# A nanobody against a bacterial DUF4258 protein

A glutamate on a loop of the target stood out at this site, held in salt bridges by arginines from the nanobody's framework. The target was a bacterial DUF4258 domain-containing protein, possibly just one domain of it. Every structure and every effect on binding described here was computed, not measured.

Target sequence: MRLLHDYQGVPIRLTDERLNHILEHPEMVGLEGVIGETLSQPETVLGSISDPDAHLYYRLYTATLVGEKYLCVVVKFGQEDAFVVTA

Starting nanobody (VHH): QVQLVESGGGLVQAGASLRLSCAASGSFRGTLILSVGWYRQAPGKQRELVAAIIAYDGSINYADSVKGRFTISRDRAKNMVYLQMNSLKPEDTAVYYCNFDLVYRVERYNSWGQGTQVTVSS

Here is the predicted structure of the unmutated complex.
Amino acid sequence: MRLLHDYQGVPIRLTDERLNHILEHPEMVGLEGVIGETLSQPETVLGSISDPDAHLYYRLYTATLVGEKYLCVVVKFGQEDAFVVTA
Amino acid sequence: QVQLVESGGGLVQAGASLRLSCAASGSFRGTLILSVGWYRQAPGKQRELVAAIIAYDGSINYADSVKGRFTISRDRAKNMVYLQMNSLKPEDTAVYYCNFDLVYRVERYNSWGQGTQVTVSS
Repeated sequence: MRLLHDYQGVPIRLTDERLNHILEHPEMVGLEGVIGETLSQPETVLGSISDPDAHLYYRLYTATLVGEKYLCVVVKFGQEDAFVVTA
Repeated sequence: QVQLVESGGGLVQAGASLRLSCAASGSFRGTLILSVGWYRQAPGKQRELVAAIIAYDGSINYADSVKGRFTISRDRAKNMVYLQMNSLKPEDTAVYYCNFDLVYRVERYNSWGQGTQVTVSS
């Protein structure tokens, strides 16, 4: 399990199980490091309208295998912790 | 949205004990609690951390000057935070503030109480 921090220093948990699931998508080389970078240096952060506890961290990546692509890291905010759901 | 009210301060002799209480009220809807704790400020000095509980793992941080004498605790069901202060010294004289470090609507902020005065005479 890893403890990441967003741009405000908010601690966000990333479990090994969740990270392994996210890394099953072969299109995203270096995705582990990109998740951390997106949380710490997002272009935009939005609250989800359909789930008020979900926050969406976006960052544009221009040198991917498919060209320019936004990465969206979805973080679920509980009352006393926050954790990555998907990317 | 969250209001904090401290109580339990007063004037005591060196060596005495006091217990401070912080009642948190209002709406916690959509609010992430990062930490709860106590700070203090003596006249002419900066506000300093006394003790804090980190919410996600329950770990506790104390200022070196209070380790072994002060104990922080909380009652989650009652939304109370406590500071047991034993073996008080004149240097503990300060206004003590309850603090919640929070996230609401993607923004991190601190909520503070009004403070309670603790005065320790020699």

Residues were numbered sequentially along each chain, without an antibody numbering scheme. The glutamate was target Glu80, and its partners were binder Arg74 and Arg76. The binder's CDR1 lay along the same target loop, from Phe77 to Asp81, and reached Val10 and Pro11 on a strand. CDR2 touched target Leu3, Pro11 and Glu80. CDR3 hydrogen-bonded to target Tyr7 and Gln8 and rested against Val10, Val45, His55 and Phe77.

Each variant was built on the best design so far, called the parent sequence, and compared with it. All replacements were in the binder.

## Across the three CDRs

Variant A55S/I60T/Y104R/E107Q came back with predicted affinity about level. In CDR2, Ser55 sat against target Glu80 as alanine had. Positions 60 and 104 made no lasting contact before or after, and position 107 only grazed target Gln8. The replacements probably mattered little because they were conservative or lay outside the main contacts. The parent sequence was kept.

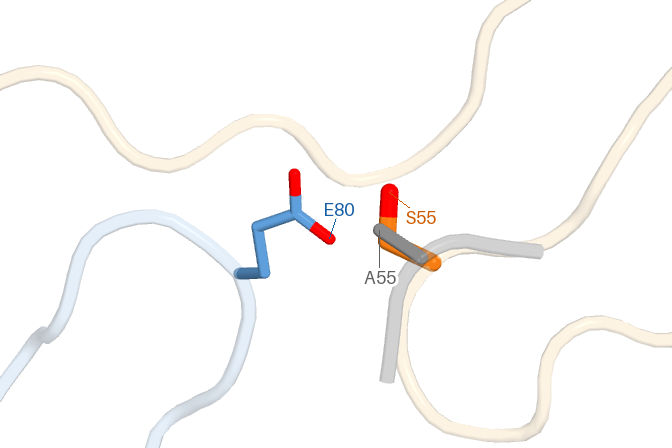
A55S beside target Glu80, with the old side chain in gray, the new one in orange and the target's residues in blue. Throughout, dashed lines are the polar contacts of just the one model drawn; the discussion ignores those that don't recur across predictions.

As for T31Y/Y56H/V103T/E107D, the binder ended up with weaker predicted binding. The variant could not be placed reliably on the target, so only the old contacts offered clues. Binder Tyr56 had covered target Leu3 and Pro11, and Val103 had met Val10 and Phe77. More polar side chains may have suited those hydrophobic surfaces poorly. Binder Thr31 and Glu107 had been only lightly engaged, but their replacements could not be cleared of blame. None was carried forward.

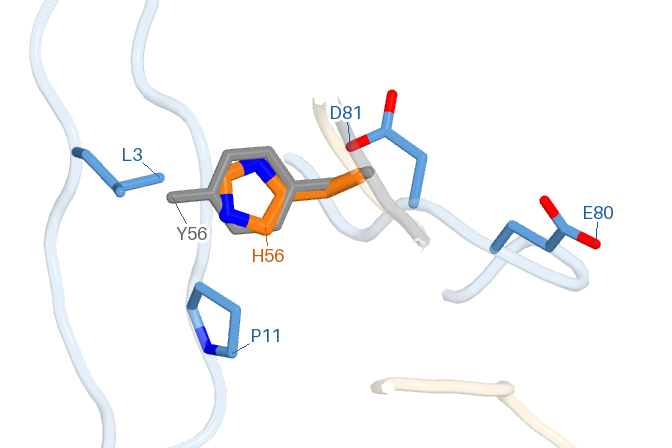
Y56H, shown with target Leu3, Pro11, Glu80 and Asp81.

The thing to know about F28S/R108T was that it greatly weakened the modelled interaction. No dependable bound arrangement emerged. Binder Phe28 had only brushed target Gln79, whereas Arg108 in CDR3 had lain against Gln8 and hydrogen-bonded to it through both its backbone and its side chain. A short threonine would struggle to match that reach, although losing the phenylalanine could also have unsettled CDR1. The variant was dropped.

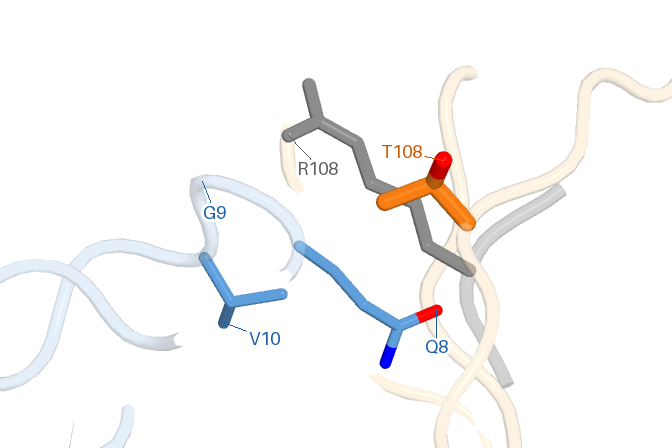
R108T near target Gln8, Gly9 and Val10, with the variant laid onto the parent's pose.

## CDR1 and the Phe77–Asp81 loop

Variant G30R/L32H registered a rise in predicted affinity. Binder Gly30 had made no regular contact, and Arg30 now reached target Pro52. His32 kept the leucine's contacts with target Phe77, Glu80 and Asp81, added Gln79, and hydrogen-bonded to the backbone of Gly78 and Asp81. A histidine ring offers both a flat surface and polar nitrogens, a plausible match for a loop with exposed backbone.

CDR3 also gained contacts: the backbone of binder Arg105 bonded to target His55, and Val106 touched Leu46. The credit could not be divided between the two replacements, and both entered the parent sequence.

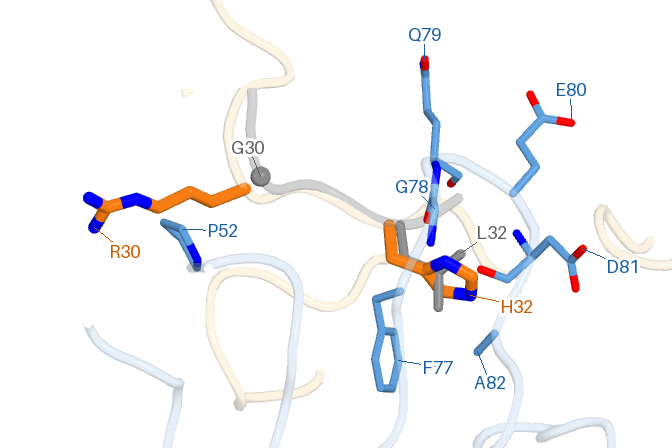
L32H and G30R, shown with target Pro52 and the stretch from Phe77 to Ala82.

With R30G/H32F/Y56F/V106P, the binder ended up far worse in predicted binding, and its position on the target was uncertain. Glycine gave up the side chain that had reached target Pro52, and phenylalanine could not supply the hydrogen bonds of binder His32. Y56F removed a hydroxyl near target Leu3 and Pro11. Proline at 106 lacked a backbone NH and constrained a residue whose backbone had bonded to target Gln8. Any of these might have contributed, and the parent sequence stood.

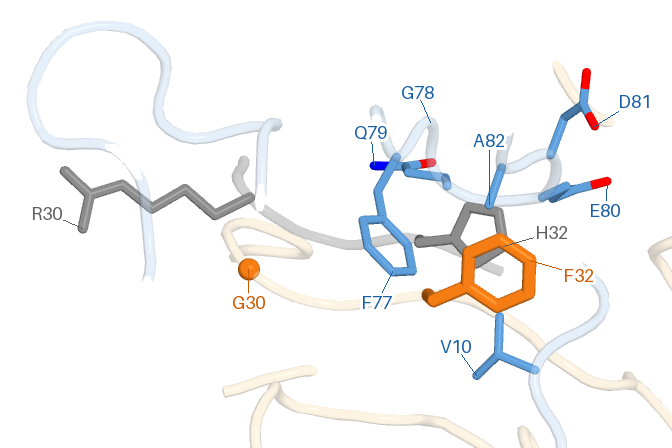
H32F and R30G, shown with target Val10 and residues Phe77 to Ala82.

## CDR3 and CDR1 on their target patches

V106L, on its own, strengthened the computed interaction. Like valine, binder Leu106 kept a backbone hydrogen bond to target Gln8 and nestled against Val45, Leu46 and His55. Elsewhere, binder Val103 lost touch with target Phe77, and Arg105 lost its bond to His55. The contacts alone therefore did not explain the gain, though the longer aliphatic side chain may have filled the patch more snugly. Leu106 was carried forward.

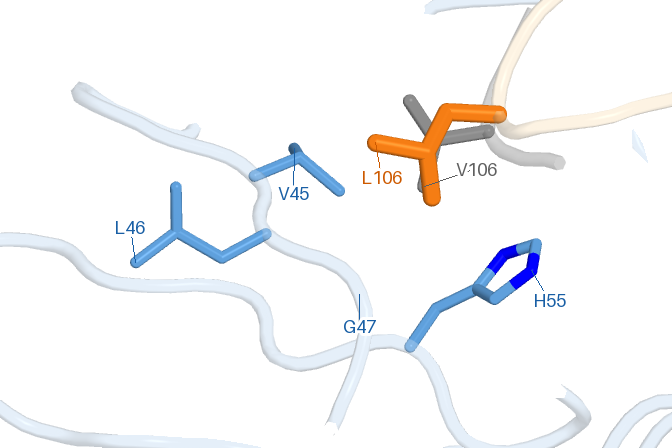
V106L against target Val45, Leu46, Gly47 and His55.

For I33T, predicted affinity was about unchanged. In CDR1, Thr33 no longer leaned on target Gln79 as isoleucine had, but the hydrogen bond between the two backbones survived. This suggested that the main-chain bond counted for more than the side-chain contact. The parent sequence retained Ile33.

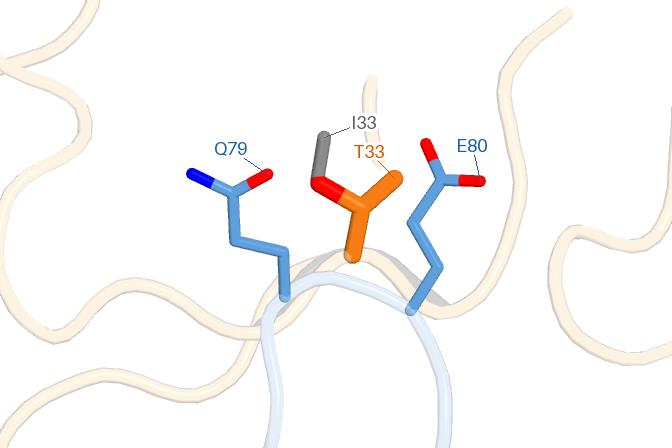
I33T beside target Gln79 and Glu80.

As for L34F/R108Q, the binder was predicted to bind much less well, and no trustworthy complex was obtained. Binder Leu34 had fitted against target Val10 and Pro11, where a rigid ring may have been too bulky. Glutamine at 108 could still form hydrogen bonds, but it lacked the length and charge of the arginine that had engaged target Gln8. The two effects could not be separated, and neither replacement was kept.

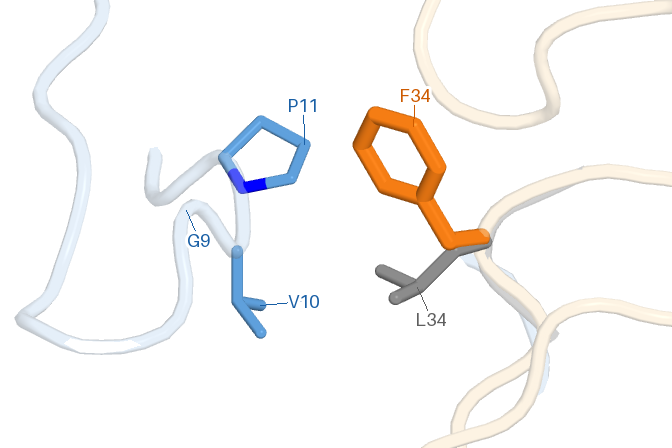
L34F near target Gly9, Val10 and Pro11, with the variant superimposed on the parent's pose.

The main point about L106P/R108T was that it sharply weakened the modelled interaction. The binding geometry was left unresolved. Both CDR3 residues had hydrogen-bonded to target Gln8, and Leu106 had also covered Val45, Leu46 and His55. A proline and a short threonine probably disturbed this whole attachment. The parent sequence stayed as it was.

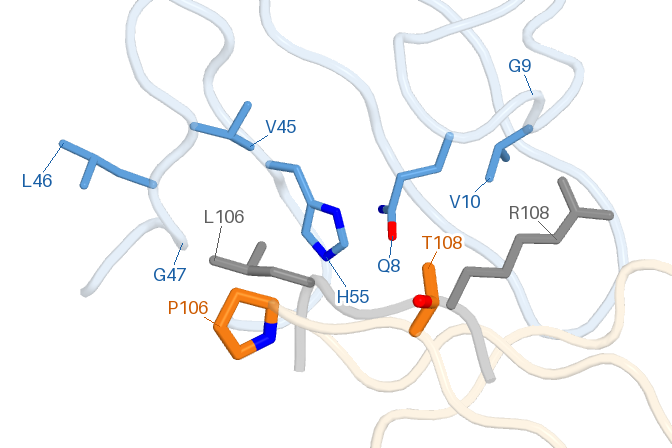
L106P and R108T, with the variant laid onto the parent's pose near target Gln8 to Val10, Val45 to Gly47 and His55.

Variant I33Y showed a steep fall in predicted affinity. Binder Tyr33 made no sustained contact with the target, losing both the side-chain contact and the backbone bond with Gln79. Threonine, which is compact and β-branched like isoleucine, had been tolerated here, so the large ring may have been incompatible with the close approach of the backbones. Ile33 remained.

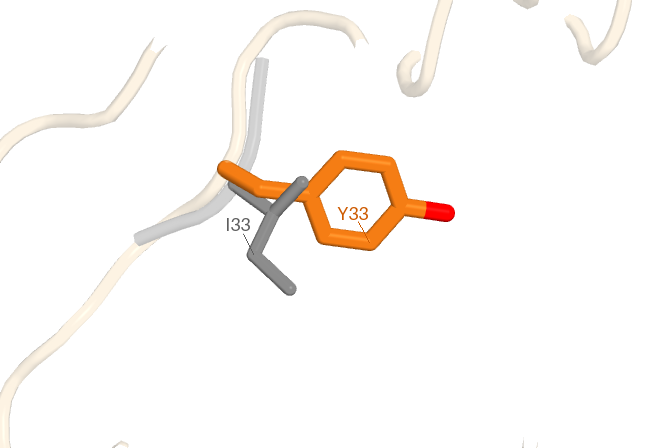
I33Y, with the old binder laid onto the new pose and no target residue near enough to be drawn.

With Y56K/L106S, the binder ended up much weaker in the calculations and had no well-defined placement. Lysine put a charge where binder Tyr56 had covered target Leu3 and Pro11. Serine offered little to the Val45, Leu46 and His55 patch that leucine had occupied. Both changes plausibly cost hydrophobic contact, in unknown shares, and both were discarded.

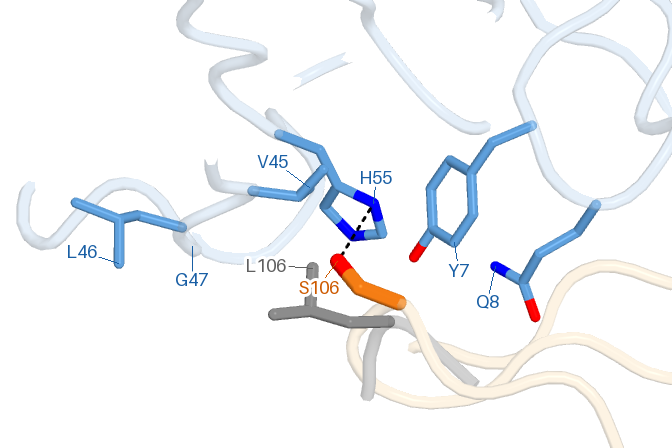
L106S, shown with target Tyr7, Gln8, Val45, Leu46, Gly47 and His55.

T31D, by itself, greatly weakened the predicted interaction. Binder Thr31 had only skimmed target Gln79, so lost contact could hardly explain the result, and the variant gave no reliable structure to inspect. The new negative charge may have been repelled by nearby target Glu80 and Asp81, or it may have changed the shape of CDR1. Thr31 was retained.

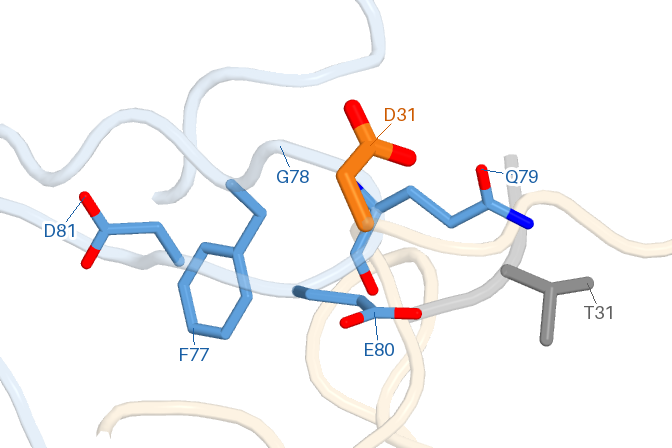
T31D near target Phe77 to Asp81, with the variant overlaid on the parent's pose.

For L106Y, predicted affinity went down. Binder Tyr106 kept the backbone bond to target Gln8 and the contact with His55, and it gained both contact with Gly47 and a hydrogen bond to that residue's backbone. However, it no longer touched Val45 or Leu46. The new polar bond apparently did not make up for leucine's aliphatic fit, and Leu106 stayed.

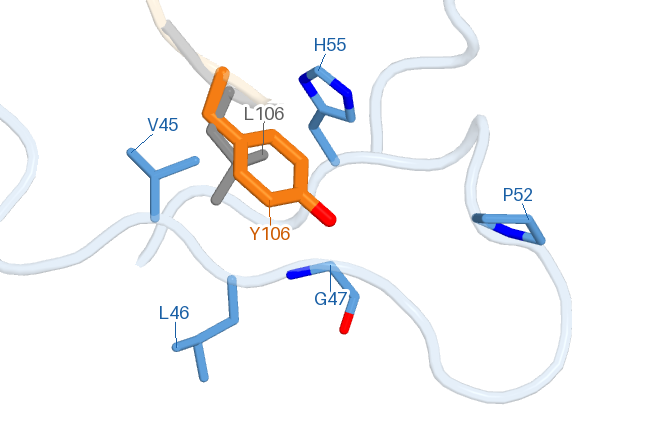
L106Y among target Val45, Leu46, Gly47, Pro52 and His55.

## CDR2 and the neighbouring loops

As for L34V/A55S/Y56W/E107Q, the binder ended up with stronger predicted binding. Binder Trp56 kept the tyrosine's contacts with target Leu3 and Pro11, spread to Met1 and Arg13, and formed a backbone-to-backbone hydrogen bond with Glu80. Val34, Ser55 and Gln107 had the same partners as their predecessors. Elsewhere, binder Arg76 settled against target Glu80, and Arg108 reached Val10.

The broad indole ring was an appealing explanation, particularly as A55S and E107Q had appeared earlier in a neutral variant. Still, Y56W was never tested alone, and the smaller Val34 beside it on Pro11 may have mattered too. All four replacements joined the parent sequence.

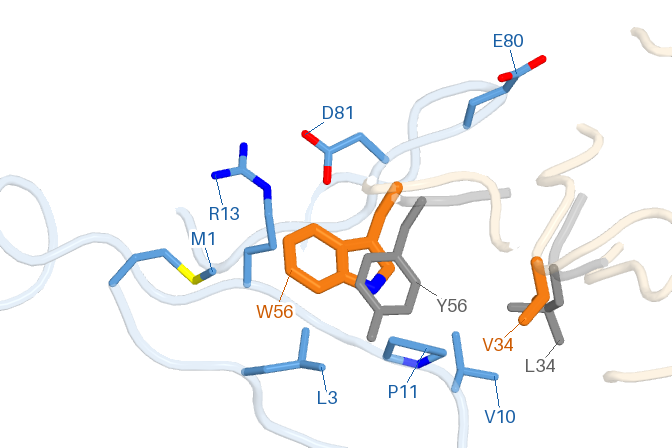
Y56W and L34V, shown with target Met1, Leu3, Val10, Pro11, Arg13, Glu80 and Asp81.

The thing to note about T31S/H32N was that it weakened the modelled interaction. Binder Ser31 stayed at the fringe, near target Gly78 and Gln79. Asn32 kept the contact with Phe77 and hydrogen-bonded to the backbone of Gly78 and Asp81, but it lost the histidine's close fit against Glu80, Asp81 and Ala82. Binder Trp56 gained target Asp81, while Ile33 and Arg76 lost their snug contacts with Gln79 and Glu80, respectively. Hydrogen bonds without the ring may not have been enough, although Ser31 could have shared the blame. Neither change was adopted.

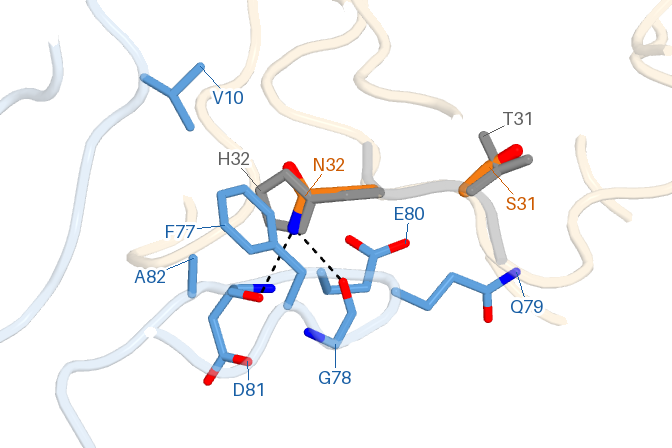
H32N and T31S, shown with target Val10 and the Phe77 to Ala82 segment.

## Position 106 and the wider interface

Variant L106R came back with lower predicted affinity. Binder Arg106 kept the backbone bond to target Gln8 and the contacts with Val45, Leu46 and His55, and it added Gly47. The contacts gave no clear reason for the decline. A flexible, charged side chain may have been costly to hold against a largely nonpolar patch with no salt bridge to compensate. Leucine was kept.

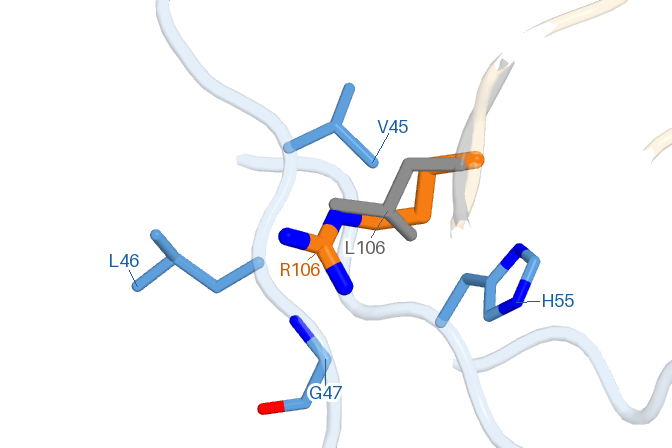
L106R against target Val45, Leu46, Gly47 and His55.

With I33L/V34I/S55R/L106F, the binder ended up far weaker in predicted binding. Binder Leu33 kept the backbone bond to target Gln79 but lost the side-chain contact, and Ile34 still met Val10 and Pro11. Arg55 formed a salt bridge with target Glu80, while binder Arg76 lost its close fit against that residue. Phe106 kept leucine's partners and added Gly47 and a backbone bond to Tyr7.

These contacts did not account for so large a loss. Another arginine may have crowded Glu80, or the ring at 106 may have fitted poorly, but no cause was isolated. The variant was set aside.

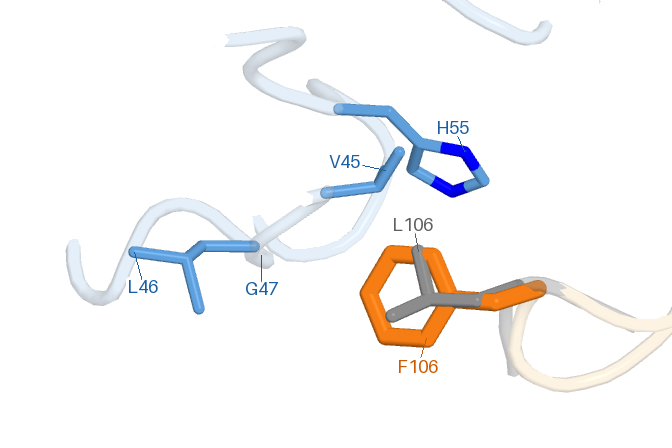
L106F beside target Val45, Leu46, Gly47 and His55.

## What the target favored

The best design was the last parent sequence, carrying G30R/L32H/L34V/A55S/Y56W/V106L/E107Q. It was predicted to bind far better than the starting nanobody, and its interface was modelled with confidence.

Final sequence: QVQLVESGGGLVQAGASLRLSCAASGSFRRTHIVSVGWYRQAPGKQRELVAAIISWDGSINYADSVKGRFTISRDRAKNMVYLQMNSLKPEDTAVYYCNFDLVYRLQRYNSWGQGTQVTVSS

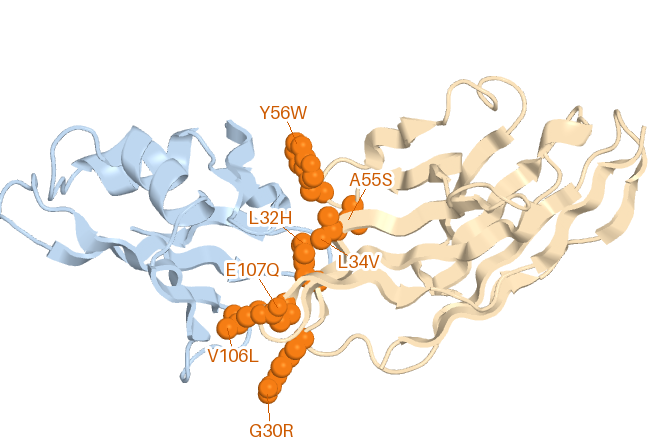
The whole final complex, with the target in pale blue, the binder in pale orange and the side chains that differ from the start as orange spheres.

Along the target's Phe77–Ala82 stretch, the predictions favored a ring able to hydrogen-bond at binder position 32, as histidine did, and a compact, β-branched residue at 33 that preserved the backbone bond to Gln79. Binder Arg30, which arrived with His32, reached target Pro52. Framework Arg74 and Arg76 paired with target Glu80, although neither was varied, and a small residue sufficed beside it at 55.

On the target's N-terminal surface, the favored combination was a broad aromatic at binder 56, over Met1, Leu3, Pro11 and Arg13, with small aliphatic residues at 34 and 103 against Val10. In CDR3, the clearest preference was leucine at 106, against target Val45, Leu46 and His55. Arg108 held target Gln8, and every variant lacking it fared far worse, though always alongside another replacement.

On the evidence of single replacements, the predictions argued against aspartate at binder 31, tyrosine at 33, and tyrosine or arginine at 106. Less directly, they argued against proline or serine at 106 and histidine or lysine at 56. They favored side chains that fitted each patch while preserving the backbone bonds, and an extra hydrogen bond or salt bridge did not by itself ensure better predicted binding.